# Mutations in a nanobody against a DUF2283 protein

The target was a bacterial DUF2283 domain-containing protein.

Target sequence: MATVTKPSTKTQQIIARVLDIGRQIAQLGNEDIWLSYDREADVLYVNFGNRQKATDTIALNEIGVLLRYQGKKLVGITVLEVSKRVKGEQG

Starting nanobody, numbered sequentially along the chain: QVQLQESGGGLVQAGGSLRLSCKASGIIFDDYQMTWYRQAPGKERELVALITSHGTQYTVDSVKGRFTISRDNVQNTVYLEMNNLKPEDTAVYYCNAHDPVRNESYWGQGTQVTVSS

The two are predicted to dock like this:
């Protein structure tokens, strides 16, 4: 088995970000979480659980976030203009 | 085969109006969020307005009060009504359809809007 001694600096930075994301995702709740970032549109789609269509959507216009509900259950979050709305250095 | 066909672009003087249309085929239109983006030469593509499958609208601040997005689910068409046009609105306008549950996304080929002084 080949020994990997050290990934590149770029790869190390990616790993650090992914580990931080994973820790935060694990604390969002007790459902599976699906993330899809559409780079051409600059939109992040977050889905909780699987394959649930929303029956209602609420726009949080001031922060560019759409909340997708099935009845009273939050089933997804759409984050618009992701790269342009950074809230500080961790964010 | 999925197709999004934009139309309604053209040359207009500042202060004028245009109505863009994007007709969709090959998708279950009612399941898709519809969005208008624009891209001016030398600039990144930027969000203009969005309408969800349930009719909830979002419009960026730079065009708020001037542009209105709407949809007709019988005609499978999304519209962008643009009023009080300014030279900085000059761009290629793109229609995007996205199903946020299935992560299926499609783009139109764009329609040119040119606003002269």
């Amino acid at each position: 088995m080949a020994t990997v001694t050290k990934p590149s600096t770029k790869t190390q930075q990616i790993i650090a970000r992914v580990l931080d994301i994973g820790r935060q995702i694990a604390q969002l709740g007790n459902e599976d979480i699906w993330l899809s970032y559409d780079r051409e549109a600059d939109v992040l789609y977050v889905n909780f659980g699987n394959r649930q269509k929303a029956t209602d959507t609420i726009a949080l216009n001031e922060i560019g976030v759409l909340l997708r509900y099935q009845g009273k259950k939050l089933v997804g979050i759409t984050v618009l203009e992701v790269s342009k709305r950074v809230k500080g250095e961790q964010g | 085969q999925v197709q999004l066909q934009e139309s309604g672009g053209g040359l207009v003087q500042a202060g004028g109006s245009l109505r863009l249309s994007c007709k969709a085929s090959g998708i279950i239109f009612d399941d898709y969020q519809m969005t208008w983006y624009r891209q001016a030469p030398g600039k990144e593509r930027e969000l203009v307005a969005l309408i969800t499958s349930h009719g909830t609208q979002y419009t960026v601040d730079s065009v708020k009060g001037r542009f209105t997005i709407s949809r007709d689910n019988v005609q499978n068409t999304v519209y962008l009504e643009m009023n009080n046009l300014k030279p900085e609105d000059t761009a290629v306008y793109y229609c995007n359809a996205h199903d946020p549950v299935r992560n299926e996304s499609y783009w139109g080929q764009g329609t040119q809007v040119t606003v002269s002084s």

All structures and outcomes here were computed with a structural model, so they are plausible predictions that no measurement has verified.

1. The first mutant changed the binder's Leu50 to Met in CDR2, where the leucine rested against target Leu66. This was predicted to impair binding, so the starting sequence remained the working design. The methionine lay against target Leu80 instead, and the binder's His54 and Thr56 lost touch with target Asp56 and Ala59, respectively. A branched leucine probably seated CDR2 better than a flexible, linear chain did.

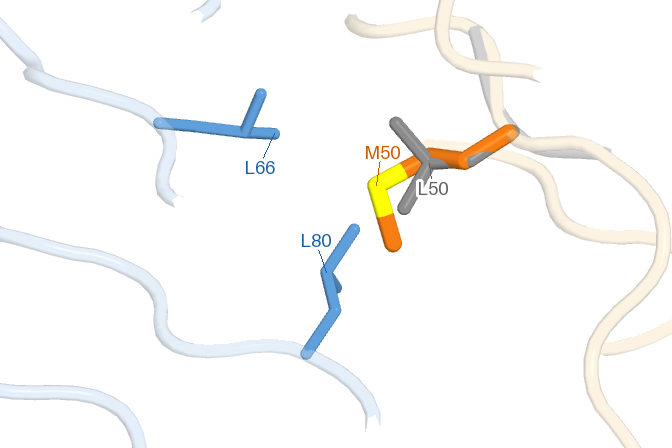
Leu50 to Met, with the old side chain in gray, the new one in orange, and target Leu66 and Leu80 in blue. These views use one predicted model apiece and draw its polar contacts as dashes; a bond that most other predictions lack is treated as absent in the text.

2. Next came Leu50 to Phe and Tyr58 to Trp in CDR2, with His98 to Arg in CDR3. On the target, the leucine had touched Leu66, the tyrosine Asn61, Gly64 and Leu80, and the histidine Tyr45. The predicted effect was strongly negative. No reliable complex emerged, so crowding by three larger side chains was only a possible explanation.

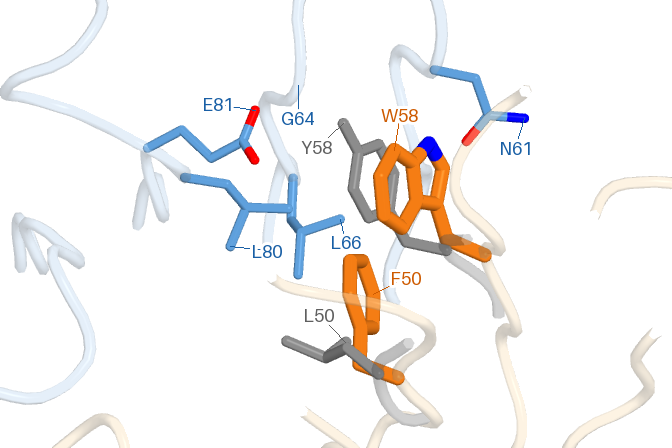
Tyr58 to Trp and Leu50 to Phe, with target Asn61, Gly64, Leu66 and Leu80.

3. Leu50 to Phe, opposite target Leu66, was then combined with Asp31 to Gly in CDR1 and Ser105 to Ile in CDR3. Asp31 had formed a salt bridge with target Lys53, while Ser105 had only grazed target Asp38. This mutant was expected to be a much weaker binder. Its placement was uncertain, and although the recurring phenylalanine was a suspect, it had not been tested alone.

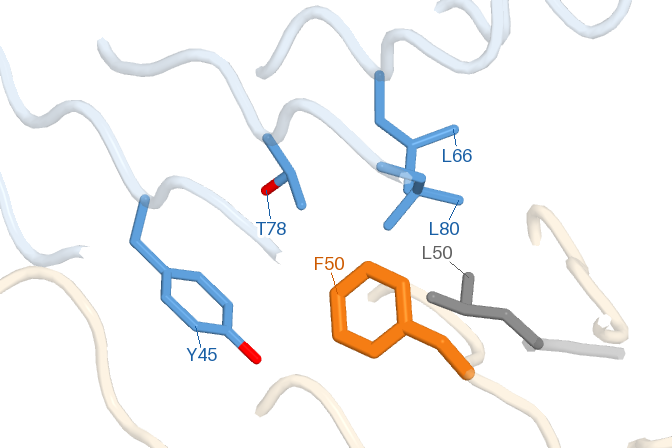
Leu50 to Phe, among target Tyr45, Leu66, Thr78 and Leu80.

4. Thr56 to His in CDR2 was paired with Val101 to Leu in CDR3. The threonine had hydrogen-bonded to the backbone of target Thr57 and touched Ala59, and the valine had lain against target Arg51 and Gln52. The pair was expected to hurt. His56 lacked the backbone bond, which the binder's His54 took up at the expense of its own bond to target Ala54, while Leu101 also reached target Lys53. The rearrangement of CDR2 may have outweighed the added contacts.

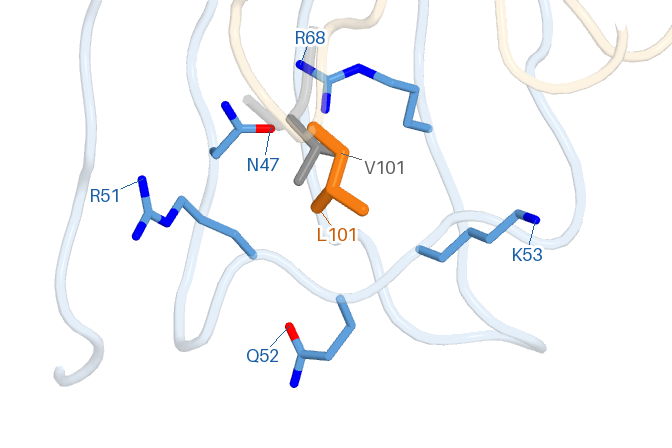
Val101 to Leu, near target Arg51, Gln52 and Lys53.

5. Asp31 to Asn, Leu50 to Ala and Tyr58 to Phe altered the binder's partners for target Lys53, Leu66 and the patch around Leu80, respectively. Together they were predicted to impair binding severely. The nanobody could not be placed with confidence. Removing a charge, most of a hydrophobic side chain and a hydroxyl at once plausibly left too little to hold it.

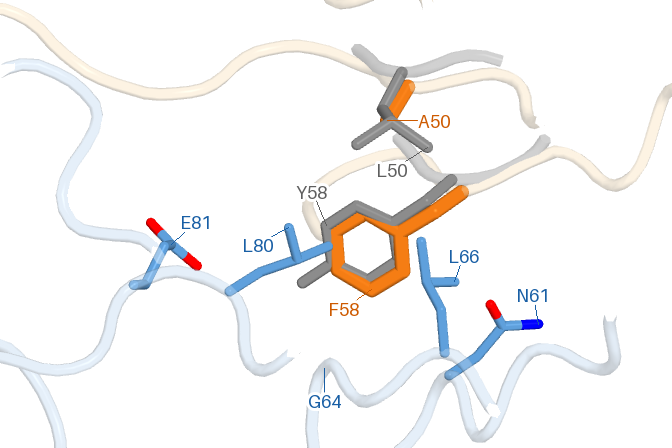
Tyr58 to Phe and Leu50 to Ala, with target Asn61, Gly64, Leu66 and Leu80.

6. This mutant carried Asp31 to Ser, Thr56 to Ile and Tyr58 to Pro, at positions that had engaged the target's Lys53, Thr57 backbone and Leu80 patch. The predicted effect was negative. Ser31 made a hydrogen bond in place of the salt bridge, Ile56 lost the backbone bond, and Pro58 touched target Leu66 and Leu80 but not Asn61 or Gly64. The new packing apparently did not repay the lost polar contacts and aromatic ring.

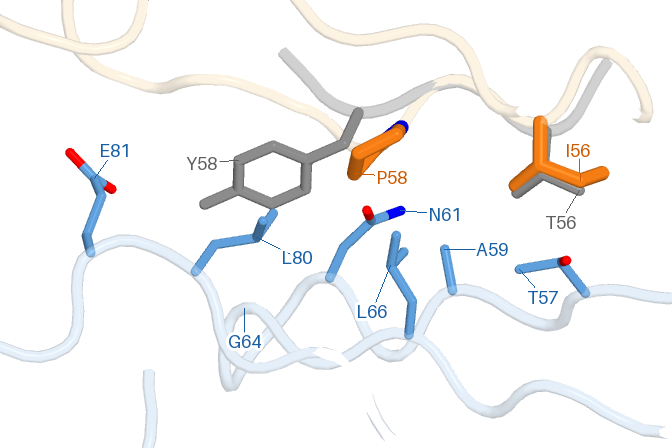
Tyr58 to Pro and Thr56 to Ile, with target Thr57, Asn61, Leu66 and Leu80.

7. Asn103 to Ser shortened a CDR3 residue that hydrogen-bonded to target Ser36. Predicted binding was essentially unchanged, and the mutation was not kept. Serine made the same bond, which probably explained the tolerance. New hydrogen bonds from neighbouring binder residues to target Tyr45, Arg51 and Asp38 brought no evident benefit.

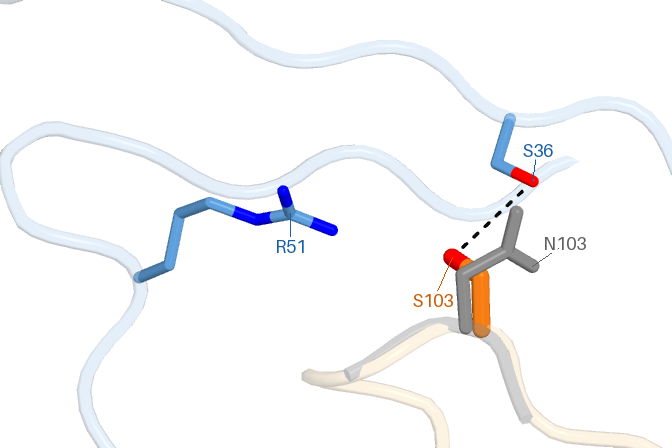
Asn103 to Ser, beside target Ser36 and Arg51.

8. Three CDR2 mutations came together: Thr52 to Gln, Thr56 to Gln and Tyr58 to Arg. Both threonines had contacted target Thr57, and the tyrosine had covered target Asn61, Gly64 and Leu80. The combination was expected to hurt badly. There was no trustworthy pose to inspect, but long polar chains may have suited this close, partly hydrophobic surface poorly.

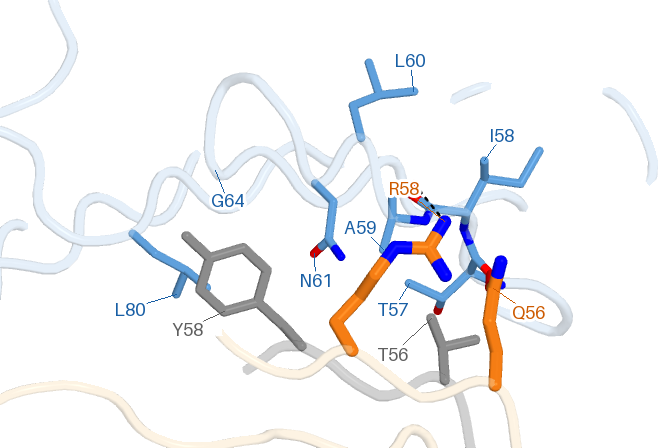
Tyr58 to Arg and Thr56 to Gln, with target Thr57, Ala59, Asn61 and Leu80.

9. In CDR3, Pro100 to His was joined by Asn103 to Asp. The proline had sat against target Tyr45 and Arg68, its backbone bonded to target Asn47, and the asparagine had bonded to target Ser36. These mutations were predicted to improve binding, and both entered the working design. His100 kept the packing and hydrogen-bonded to target Arg68 and the Gln52 backbone rather than Asn47. Asp103 retained its bond and added a salt bridge with target Arg51. Either residue could have helped by complementing this basic region.

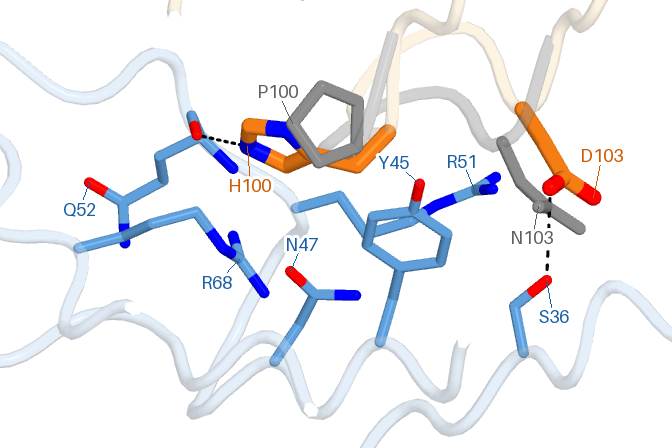
Pro100 to His and Asn103 to Asp, with target Ser36, Tyr45, Arg51, Gln52 and Arg68.

10. Asp30 to Ser in CDR1 accompanied Ser53 to Asp and His54 to Thr in CDR2. Only the histidine had made a steady contact, with target Ala54. The mutant was expected to be a stronger binder and became the working design. Thr54 lay against target Thr55 and hydrogen-bonded to Thr57, while Ser30 and Asp53 just brushed target Lys53. The small hydroxyl side chain at 54 offered a plausible explanation, though its contribution was not isolated.

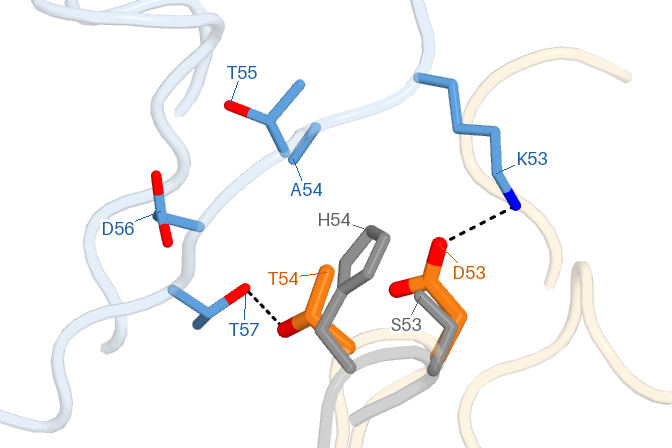
His54 to Thr and Ser53 to Asp, along target Lys53 through Thr57.

11. The next mutant combined Gln57 to His in CDR2 with Tyr58 to His and His98 to Met. On the target, the glutamine had skimmed Ala59 and Asn61, the tyrosine had covered Asn61, Gly64 and Leu80, and the histidine had met Tyr45. The set was predicted to impair binding. His58 gained a hydrogen bond to target Asn61 but no longer reached Gly64. The other two positions kept their partners, so the smaller ring at 58 may have been responsible.

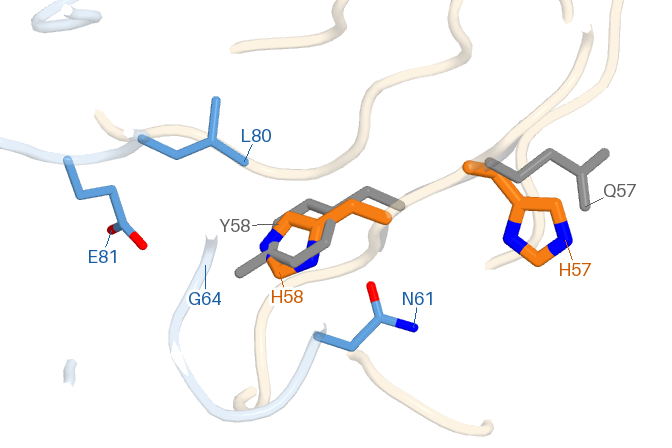
Tyr58 to His and Gln57 to His, near target Asn61, Gly64, Leu80 and Glu81.

12. Thr54 to Gln was tried with His98 to Phe. The threonine had touched target Thr55 and bonded to Thr57, and the histidine had leaned on target Tyr45. The predicted effect was large and negative. Gln54 bonded to the backbone of target Ala54 instead, while Phe98 stayed on target Tyr45. Losing the threonine's bond or the histidine's polarity may have mattered, but the contacts hardly explained so large a drop.

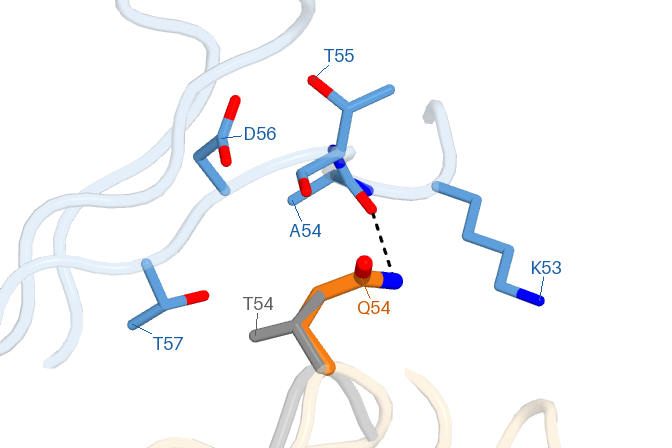
Thr54 to Gln, along target Lys53 through Thr57.

13. Ser30 to Arg replaced a CDR1 residue in marginal contact with target Lys53. It was expected neither to help nor to hurt, and serine stayed. The arginine found no steady partner, consistent with a position at the rim of the interface.

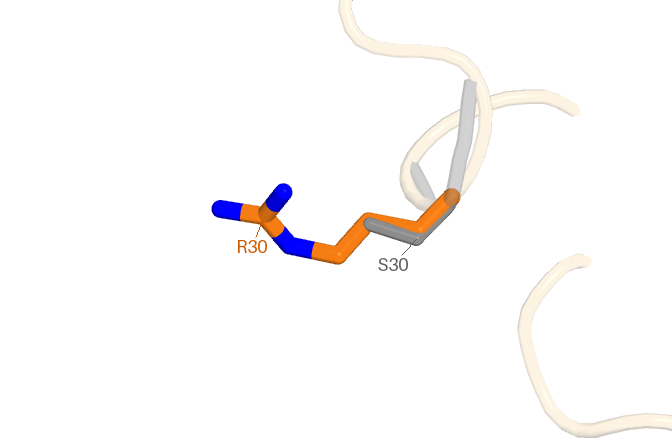
Ser30 to Arg, with no target residue close enough to be drawn.

14. Leu50 to Tyr came with Thr56 to His. The leucine by now touched both target Leu66 and Leu80, and the threonine still bonded to the backbone of target Thr57. A far weaker binder was expected. Both replacements preserved those contacts, and Tyr50 added a hydrogen bond to target Asn61. However, the binder's Tyr58 lost target Gly64 and Leu80, and His100 lost its bond to target Arg68. The bulkier residue at 50 may have displaced Tyr58.

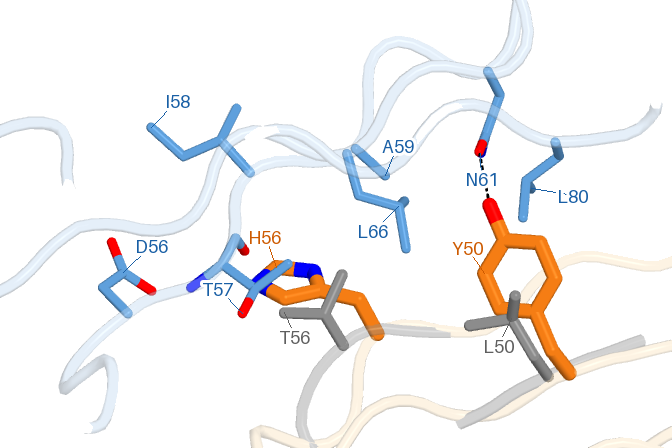
Leu50 to Tyr and Thr56 to His, with target Thr57, Asn61, Leu66 and Leu80.

15. Ser30 to Asp, Asp31 to Tyr and Asp103 to Gln were made together. Ser30 had grazed target Lys53, Asp31 had paired with that lysine, and Asp103 had engaged target Ser36 and Arg51. The predicted effect was about neutral, and the working design stood. Tyr31 and Gln103 packed against the lysine and arginine, respectively, suggesting that packing could stand in for the two salt bridges.

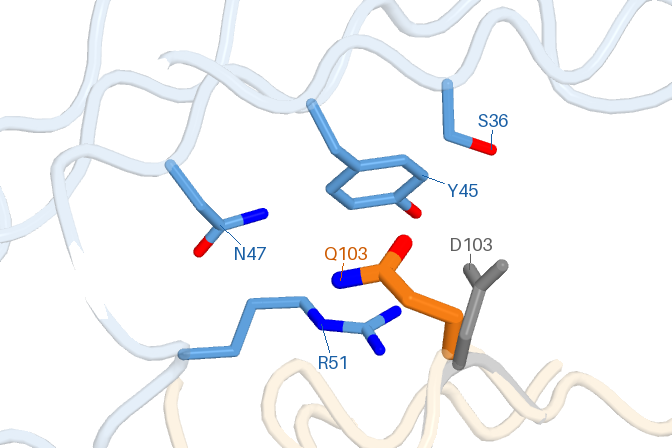
Asp103 to Gln, with target Ser36, Tyr45, Asn47 and Arg51.

16. Asp31 to Glu and Val101 to Phe enlarged two residues that contacted target Lys53, the valine also touching target Gln52. They were expected to hurt. Glu31 maintained the salt bridge and Phe101 additionally reached target Arg51, so lost contacts were not the explanation. Like the earlier leucine, phenylalanine may have been too bulky for this polar loop, though neither was tested alone.

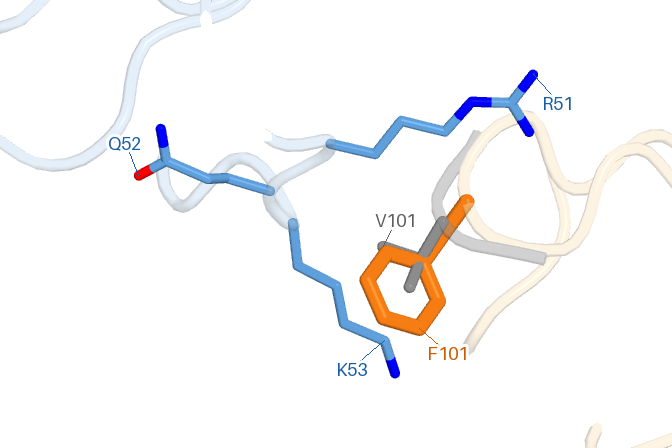
Val101 to Phe, beside target Arg51, Gln52 and Lys53.

17. Thr52 to Ala trimmed a CDR2 side chain that rested on target Thr57. This was predicted to improve binding and was kept. Alanine held the same contact, while the binder's His100 lost its hydrogen bond to target Arg68. The contacts did not account for the gain, but a methyl group may have fitted more easily without burying a hydroxyl.

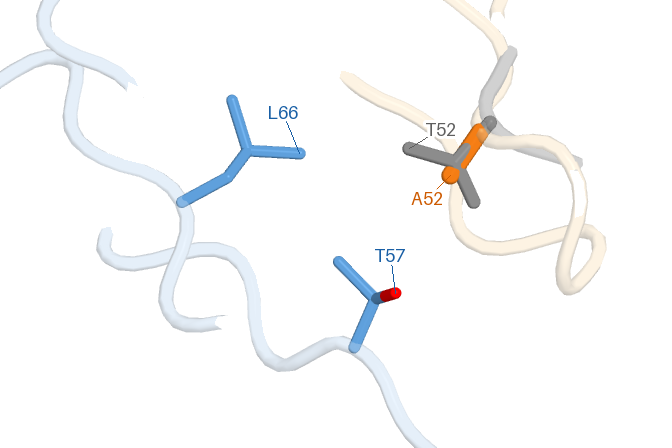
Thr52 to Ala, near target Thr57 and Leu66.

The best design overall carried Asp30 to Ser, Thr52 to Ala, Ser53 to Asp, His54 to Thr, Pro100 to His and Asn103 to Asp. Its interface was modelled with confidence, and it was expected to be a much stronger binder than the starting nanobody.

Final sequence: QVQLQESGGGLVQAGGSLRLSCKASGIIFSDYQMTWYRQAPGKERELVALIADTGTQYTVDSVKGRFTISRDNVQNTVYLEMNNLKPEDTAVYYCNAHDHVRDESYWGQGTQVTVSS

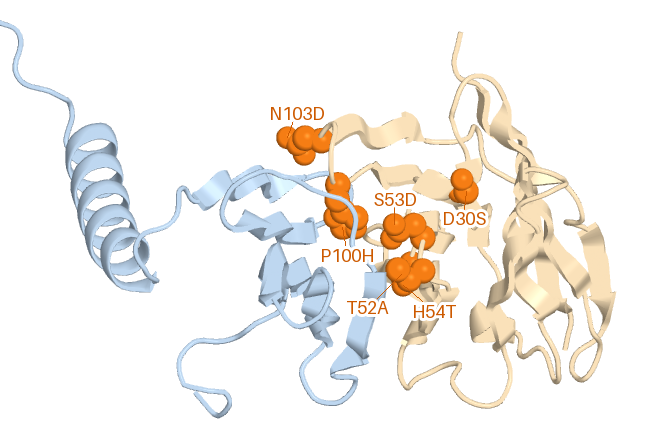
The whole final complex, with the target in pale blue, the binder in pale orange and side chains that differ from the start as orange spheres.

For this target, the predictions favored a CDR2 with leucine at 50 and tyrosine at 58 over the hydrophobic patch around target Leu66 and Leu80. Beside target Thr57 they favored small side chains: alanine at 52 and hydrogen-bonding threonines at 54 and 56. In CDR3, they favored histidines at 98 and 100 against target Tyr45, a compact valine at 101, and a polar residue at 103 near target Ser36 and Arg51. The binder's Asp31 and Asp103 supplied salt bridges, although these appeared replaceable.

Other binder residues carried part of the interface but were never varied. Gln33 bonded to target Tyr45, and the framework's Tyr37, Leu47 and Trp107 between them contacted target Glu40, Ala41, Leu80 and Glu81.

The predictions disfavored replacing the binder's Leu50, Thr56, Tyr58 or His98, or enlarging the residues at 52, 54 or 101, even when new contacts appeared. Single mutations supported the preferences at 50 and 52, while the other cautions rested on combined mutations and were less certain.